User: What is the target, and where does the binder sit on it?

Target: MIYKACPVALHPDGAPRRVPVFEHPLAGLQLVKGTVRAGEDPTRAAARELFEESGLETRAAIPLGQSDGIVAGERWHFALCRIAPPVRERWQHHCADDGGHLFKFHWIALDEPSDLPAPFDAALAQMRALL

Starting binder: MSEAARYVEDTLEQLFKPSSEPSVSFNPEDYTPEEREILELINKYKAGISQEEALDYLELFRIALRK

Co-folded model of the target and the binder:
Amino acid sequence: MIYKACPVALHPDGAPRRVPVFEHPLAGLQLVKGTVRAGEDPTRAAARELFEESGLETRAAIPLGQSDGIVAGERWHFALCRIAPPVRERWQHHCADDGGHLFKFHWIALDEPSDLPAPFDAALAQMRALL
Amino acid sequence: MSEAARYVEDTLEQLFKPSSEPSVSFNPEDYTPEEREILELINKYKAGISQEEALDYLELFRIALRK
Repeated sequence: MIYKACPVALHPDGAPRRVPVFEHPLAGLQLVKGTVRAGEDPTRAAARELFEESGLETRAAIPLGQSDGIVAGERWHFALCRIAPPVRERWQHHCADDGGHLFKFHWIALDEPSDLPAPFDAALAQMRALL
Repeated sequence: MSEAARYVEDTLEQLFKPSSEPSVSFNPEDYTPEEREILELINKYKAGISQEEALDYLELFRIALRK
């Protein structure tokens, strides 16, 4: 079983509820997620991955729930992450993973249809179900 | 209310250890009875929490409880 953490970072303006997505230069549109390290608390892992991939700093986080239904063989932990204003509507962040990539971030409405490919469309659906 | 309070307390127990030391106080006139109950639980479980951090947790629980 591979453990993944997926931060649910809501835009601080409140309504509509929005979450960050990014354009990976090689892989396309994605949600932030990452592997939970051995011995790492999954809620901390979600905040860590959010910072590493997007640069967003988490002021506080609580667990929301988990799902085994996103990717076969993986358990995804979802954590609600408090992001303090002000935030940018679009930004770029250099992620050092795999030799470094420039991720282009923006916000999407949590409750509207999205162009996210699998498995991120399923992850977004799980975020809706948990909230 | 006991279901919501139990959810909040269980979540805080997962995250922190309870403390008998007071952390911060809040003006009760600024909060609903439910918000006051959540803030009291936050104070109980996170020793040394700042007012700003306590309010961050209050907002998270408000979102999670869908009130």

Reply: The target is a NUDIX domain-containing protein from Rhodobacterales. The site centers on its strand residues Arg59 to Leu64 and Leu80 to Arg82, which the 67-residue minibinder meets with helices 1 and 3. All structures and outcomes here come from computation, not from measurement.

User: How does the binder fare with Ala64 to Val and Arg66 to Lys?

Reply: This variant is favored by the calculation and becomes the incumbent, the design that later substitutions build on and are compared with. Like alanine, Val64 in helix 3 only grazes target Ile62, Leu64 and Leu80. Loop residue Arg66 sits near target Arg17, whereas lysine makes no steady contact, so the pair may ease a charge repulsion.

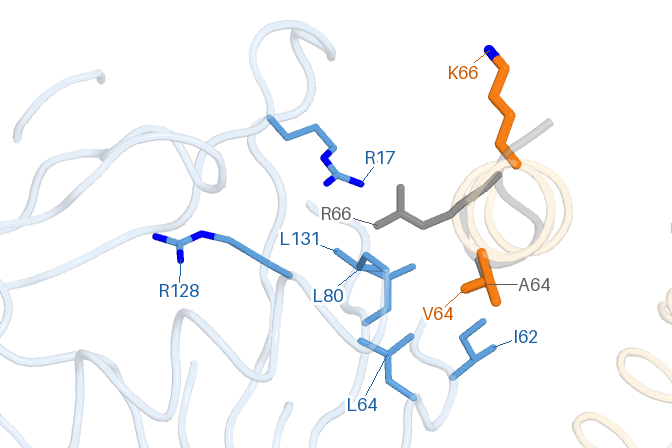
Ala64 to Val and Arg66 to Lys, with old side chains gray, new ones orange and target residues, including Arg17, Ile62, Leu64 and Leu80, blue. Only one of the repeated predictions is pictured each time, with dashes for its possible hydrogen bonds; the description keeps to bonds found in a majority of the models.

User: What about Glu9 to Arg, Leu15 to Gln and Val24 to Phe?

Reply: They are predicted to stabilize the complex greatly and are carried forward. In helix 1, Leu15 packs against target Thr43, Ile62 and Pro63. Glutamine gives up Ile62 but hydrogen-bonds to target Asp41, which may suit this partly polar edge, and binder Gln14 gains contact with Pro63. Positions 9 and 24 make no steady contact, though their contribution cannot be separated out.

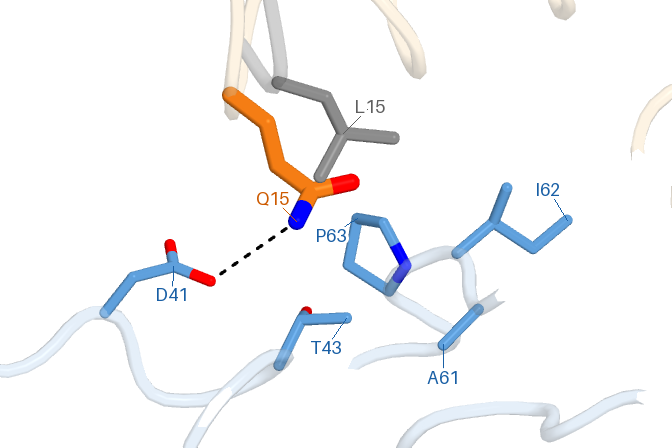
Leu15 to Gln, with target Asp41, Thr43, Ile62 and Pro63.

User: And Thr11 to Leu, Leu60 to Asp and Lys67 to Phe?

Reply: The calculation strongly disfavors them and finds no reliable binding arrangement, so the incumbent stays. There, Thr11 rests on target Ile62 and Pro63, Lys67 hydrogen-bonds to the target's Leu130 backbone, and Leu60 nestles among target Ala60, Ala61, Ile62, Leu80 and Arg82. Burying a carboxylate in that largely nonpolar patch is a plausible cost.

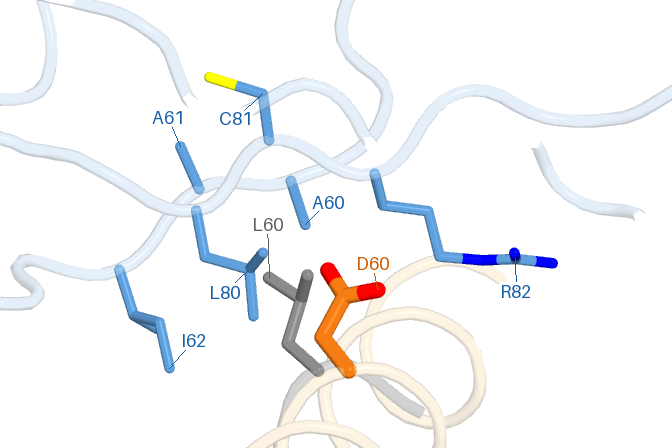
Leu60 to Asp, overlaid on the earlier pose, with target Ala60, Ile62, Leu80 and Arg82.

User: What follows from Tyr31 to Phe, Ile49 to His and Lys67 to Leu?

Reply: This variant is expected to enhance affinity and becomes the incumbent. None of the new loop side chains holds a steady target contact. Lys67's contacts with target Leu130 and Leu131 disappear, as does binder Gln15's hydrogen bond to target Asp41, so the contacts do not explain the gain.

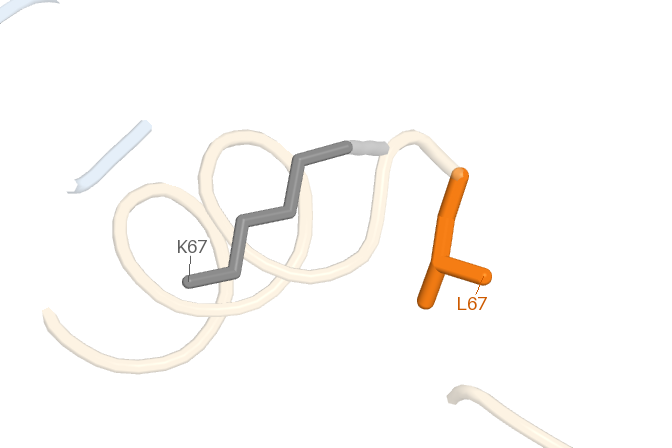
Lys67 to Leu, with the old binder overlaid on the new pose and no target residue near enough to draw.

User: How about Gln15 to Met, Asp56 to Phe and Lys66 to Leu?

Reply: They are predicted to destabilize the complex severely and are dropped. Phe56 still packs against target Arg59 and Arg82 but cannot form aspartate's salt bridges to them, a likely cost despite a new bridge from binder Glu59 to Arg82. Met15 trades target Thr43 for Ile62, and Leu66 loses a faint contact with target Leu131.

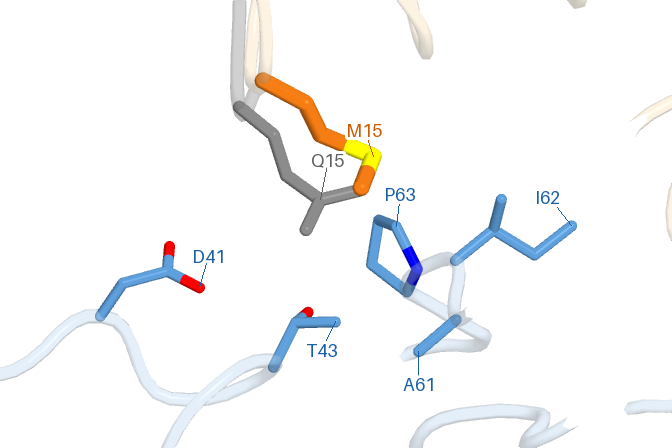
Gln15 to Met, with target Thr43, Ile62 and Pro63.

User: What do Tyr57 to Phe, Glu59 to Met and Ile63 to His do?

Reply: They are expected to reduce affinity, so the incumbent stands. Phe57 keeps the packing on target Ala60 and Ile62, and Met59 that on target Arg82, though without a complementary charge. His63 retains target Leu10 but exchanges Leu80 for Arg17, perhaps weakening the nonpolar fit of helix 3.

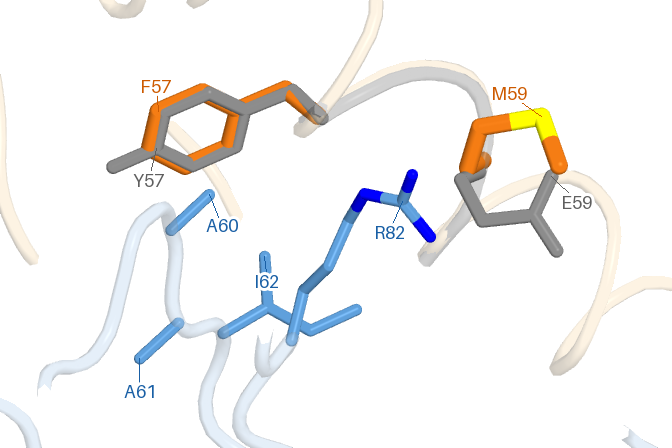
Tyr57 to Phe and Glu59 to Met, with target Ala60, Ile62 and Arg82.

User: And Glu13 to Lys with Val64 to Pro?

Reply: The pair is heavily disfavored by the calculation and is discarded, with no dependable model of the complex. Glu13 has no steady target contact to lose. Proline lacks the backbone NH that a helix needs, so it may distort helix 3 beside target Ile62, Leu64 and Leu80.

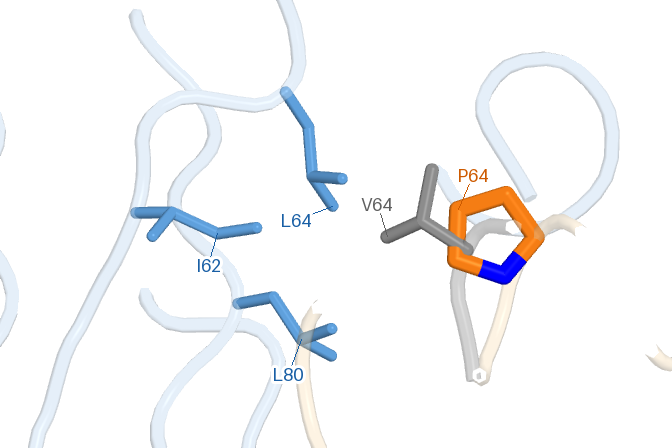
Val64 to Pro, overlaid on the earlier pose, with target Ile62, Leu64 and Leu80.

User: What happens with Thr11 to Val, Tyr57 to Leu and Leu60 to Ser?

Reply: Affinity is expected to fall sharply, and the variant is set aside. Val11 and Leu57 both lose target Ile62. Ser60 hydrogen-bonds to the target's Ala60 backbone and Arg82, but packs only on Ile62. Binder Glu52 also loses its salt bridge to target Arg59. The new polar bonds apparently cannot repay these losses.

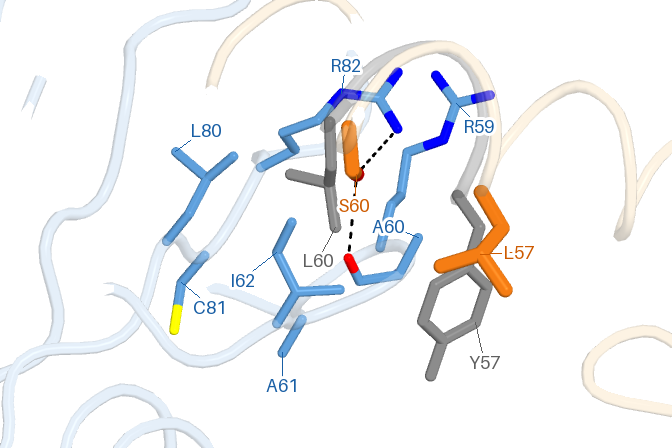
Leu60 to Ser and Tyr57 to Leu, with target Ala60, Ile62, Leu80 and Arg82.

User: How do Gln14 to Val, Glu52 to Ser and Lys66 to Arg compare?

Reply: Predicted stability is essentially unchanged, and the incumbent is retained. Val14 packs on target Pro63 as glutamine does, while Ser52 replaces the salt bridge to target Arg59 with a hydrogen bond. Arg66 approaches the like-charged target Arg17 but bonds to the target's Leu131 backbone. Gains and losses may cancel.

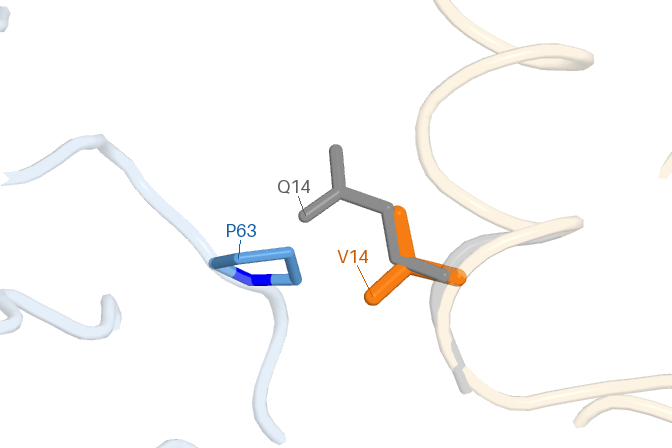
Gln14 to Val, with target Pro63.

User: What about Gln15 to Leu, Phe24 to Val and Val64 to Pro?

Reply: The calculation strongly disfavors this variant, which has no trustworthy pose and is dropped. Gln15 normally rests on target Thr43 and Pro63, while Phe24 has no steady contact. Both revert to starting residues that permit docking, so suspicion again falls on proline in helix 3.

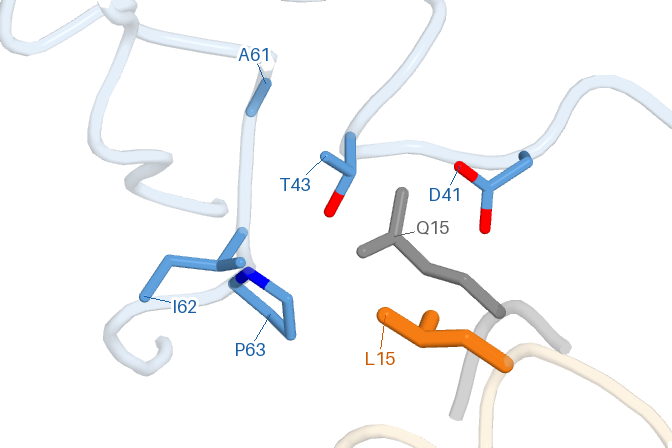
Gln15 to Leu, overlaid on the earlier pose, with target Thr43, Ile62 and Pro63.

User: And Gln14 to Tyr with Gln15 to Val?

Reply: A large destabilization is predicted, so neither is kept. Tyr14 retains target Pro63 and adds a hydrogen bond to target Asp41. Val15, however, loses target Thr43 and only brushes Ala61 and Pro63. Its short, branched side chain may lack the necessary reach.

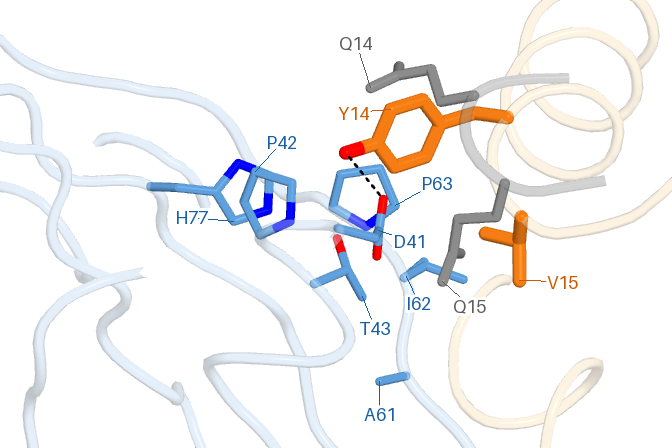
Gln15 to Val and Gln14 to Tyr, with target Asp41, Thr43, Ala61 and Pro63.

User: What is the effect of Asp56 to Trp and Leu60 to Tyr?

Reply: They are expected to reduce affinity greatly and are discarded, with no credible docked structure. Tryptophan cannot form Asp56's salt bridges to target Arg59 and Arg82, and tyrosine may be too bulky for leucine's place between target Ile62 and Leu80.

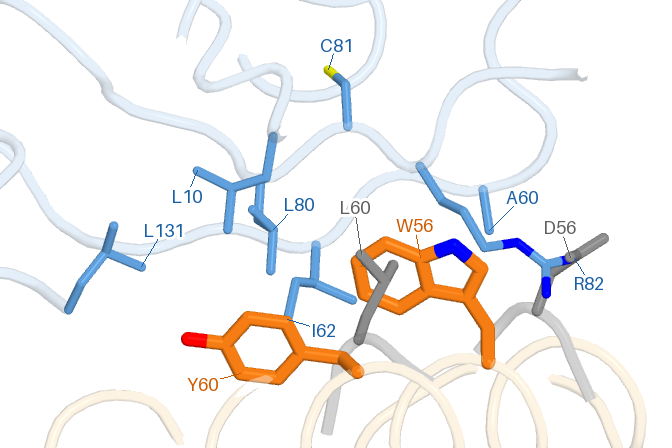
Leu60 to Tyr and Asp56 to Trp, with target Ala60, Ile62, Leu80 and Arg82.

User: How about Glu52 to Arg, Glu59 to Asn and Val64 to Ile?

Reply: These are disfavored by the calculation, and the incumbent remains. Arg52 puts a positive charge beside target Arg59 in place of a salt bridge, and Asn59 touches target Arg82 without glutamate's negative charge. Ile64 packs more fully on target Ile62, Leu64 and Leu80, but the poorer charge match probably outweighs that.

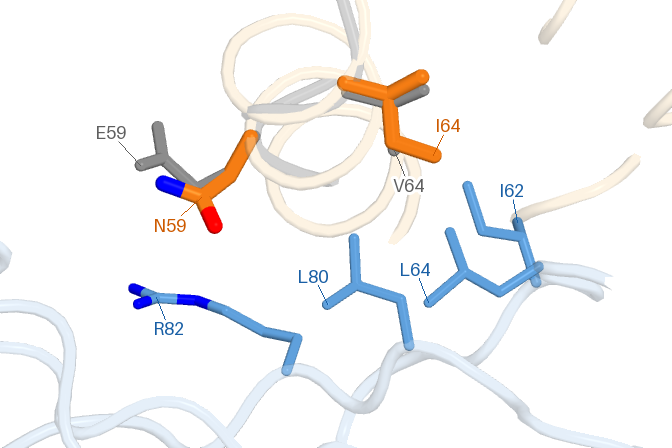
Val64 to Ile and Glu59 to Asn, with target Ile62, Leu64, Leu80 and Arg82.

User: And Glu52 to Asp, Leu60 to Ile and Phe61 to Leu?

Reply: They are predicted to destabilize the complex and are not adopted. The shorter Asp52 loses target Arg59, and Leu61 only skims target Ile62, where phenylalanine packs. Ile60 keeps leucine's partners and adds target Cys81, but binder Ile63 loses target Leu80. Length and shape seem to matter even when chemistry is conserved.

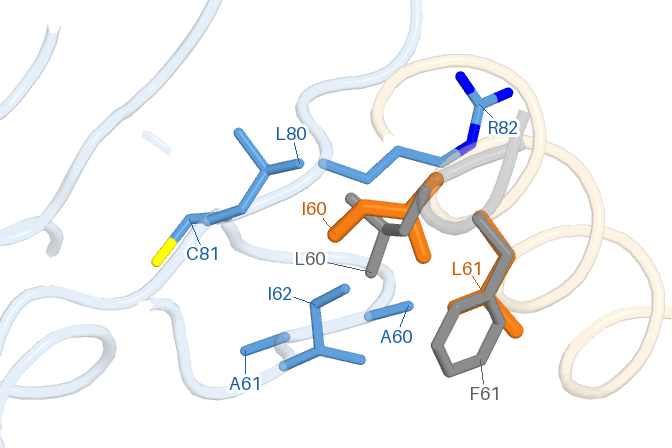
Leu60 to Ile and Phe61 to Leu, with target Ile62, Leu80, Cys81 and Arg82.

User: What do Phe61 to Val and Val64 to Ala do?

Reply: Expected affinity drops steeply, so the incumbent holds. Ala64 grazes the same residues as valine, but Val61 hardly reaches target Ile62. Binder Thr11 also loses Ile62, and binder Gln14 and Gln15 lose target Pro63, suggesting that less bulk in helix 3 unsettles helix 1 too.

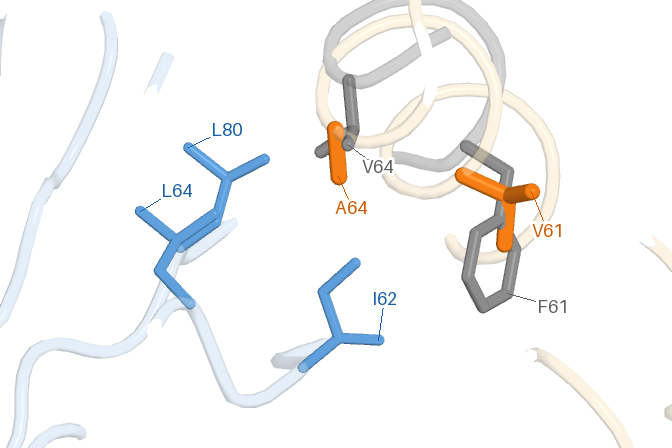
Val64 to Ala and Phe61 to Val, with target Ile62, Leu64 and Leu80.

User: What about Glu59 to Arg, Val64 to Tyr and Lys66 to Trp?

Reply: The calculation disfavors them by a wide margin and settles on no reliable pose, so they are dropped. The binder's new Arg59 could repel target Arg82, against which glutamate packs. The large rings may also crowd the target near Leu80 and Leu131, which valine and lysine respectively just brush.

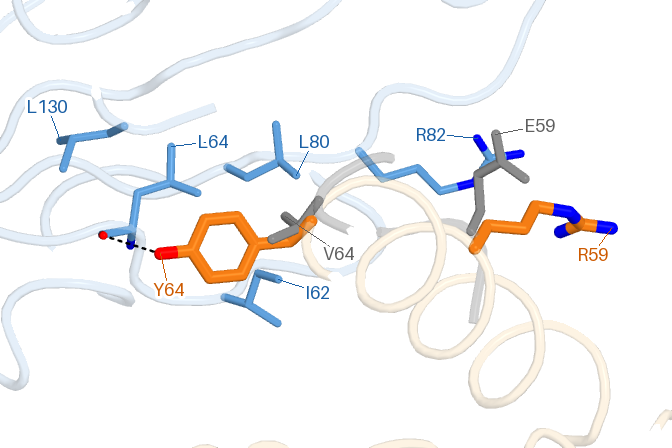
Val64 to Tyr and Glu59 to Arg, with target Ile62, Leu64, Leu80 and Arg82.

User: And Thr11 to Ser with Leu60 to Glu?

Reply: This pair is predicted to be strongly destabilizing and is not kept. Ser11 holds target Pro63 but, lacking threonine's methyl group, loses Ile62. Glu60 preserves most of leucine's packing and hydrogen-bonds to the target's Arg82 backbone, yet forms no salt bridge to offset the likely cost of burying its charge.

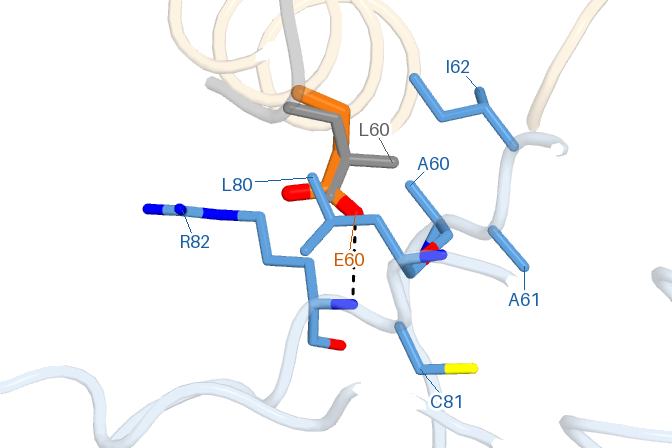
Leu60 to Glu, with target Ala60, Ile62, Leu80 and Arg82.

User: How do Thr11 to Trp, Asp56 to Tyr and Ile63 to Tyr fare?

Reply: They are expected to reduce affinity substantially, leaving the incumbent in place. Trp11 keeps target Ile62 and Pro63, but binder Gln14 and Gln15 lose their packing. Tyr63 loses target Leu10 while hydrogen-bonding to target Arg17. Tyr56 forfeits the salt bridges to target Arg59 and Arg82, and new ones from binder Glu53 and Glu59 apparently do not compensate.

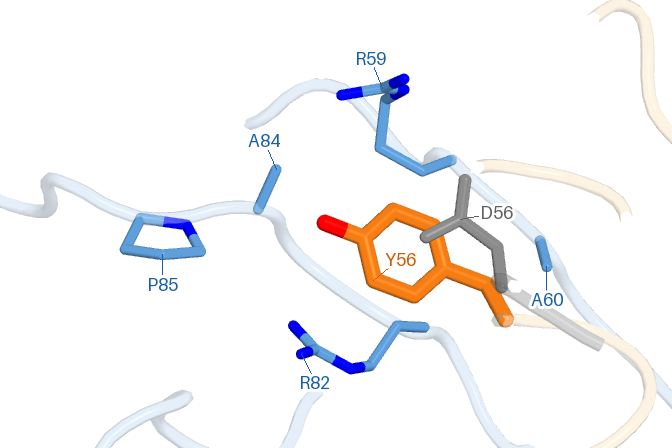
Asp56 to Tyr, with target Arg59, Arg82 and Ala84.

User: What about Gln15 to Leu, Glu52 to Arg and Leu60 to Tyr?

Reply: The variant is strongly disfavored by the calculation and is discarded, its pose uncertain. Leu15 and Arg52 each appear in other designs that dock, although arginine removes the salt bridge to target Arg59. Neither variant carrying Tyr60 docks convincingly, which suggests crowding near target Ile62 and Leu80.

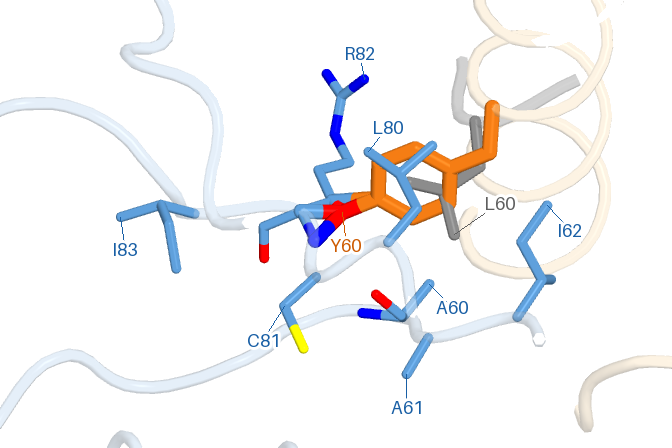
Leu60 to Tyr, with target Ala60, Ile62, Leu80 and Arg82.

User: Which design is best overall?

Reply: It is the incumbent, which combines Glu9 to Arg, Leu15 to Gln, Val24 to Phe, Tyr31 to Phe, Ile49 to His, Ala64 to Val, Arg66 to Lys and Lys67 to Leu. The calculation favors it greatly over the start and models its interface confidently.

Final binder: MSEAARYVRDTLEQQFKPSSEPSFSFNPEDFTPEEREILELINKYKAGHSQEEALDYLELFRIVLKL

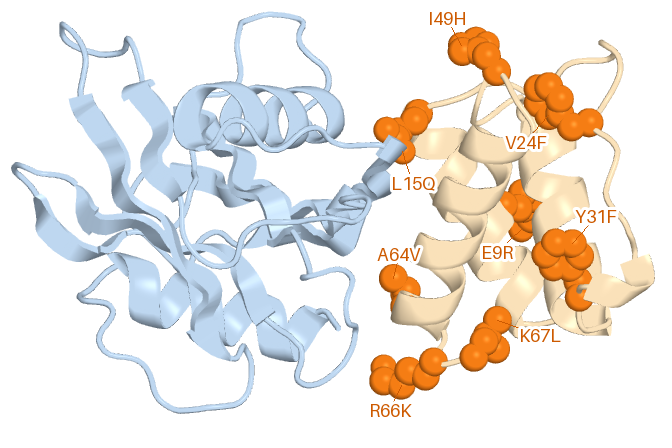
The final complex, with the target pale blue, the binder pale orange and side chains that differ from the start as orange spheres.

User: What does this target want from a binder?

Reply: The predictions favor a nonpolar center with an acidic flank, although substitutions come in groups, so individual roles are inferred. In helix 3, they favor Leu60 between target Ile62 and Leu80, aromatic Tyr57 and Phe61 against target Ile62, and aliphatic Ile63 against target Leu10 and Leu80. Binder Asp56, Glu52 and Glu59 complement target Arg59 and Arg82, with Asp56 bridging both, while Ser52 appears tolerable. In helix 1, they favor Thr11 on target Ile62 and Pro63, and Gln15 reaching target Thr43 and Pro63.

They disfavor variants with polar, charged or aromatic residues at binder position 60, aromatics at 56, smaller side chains at 61, positive charges facing the target's arginines, or proline in helix 3.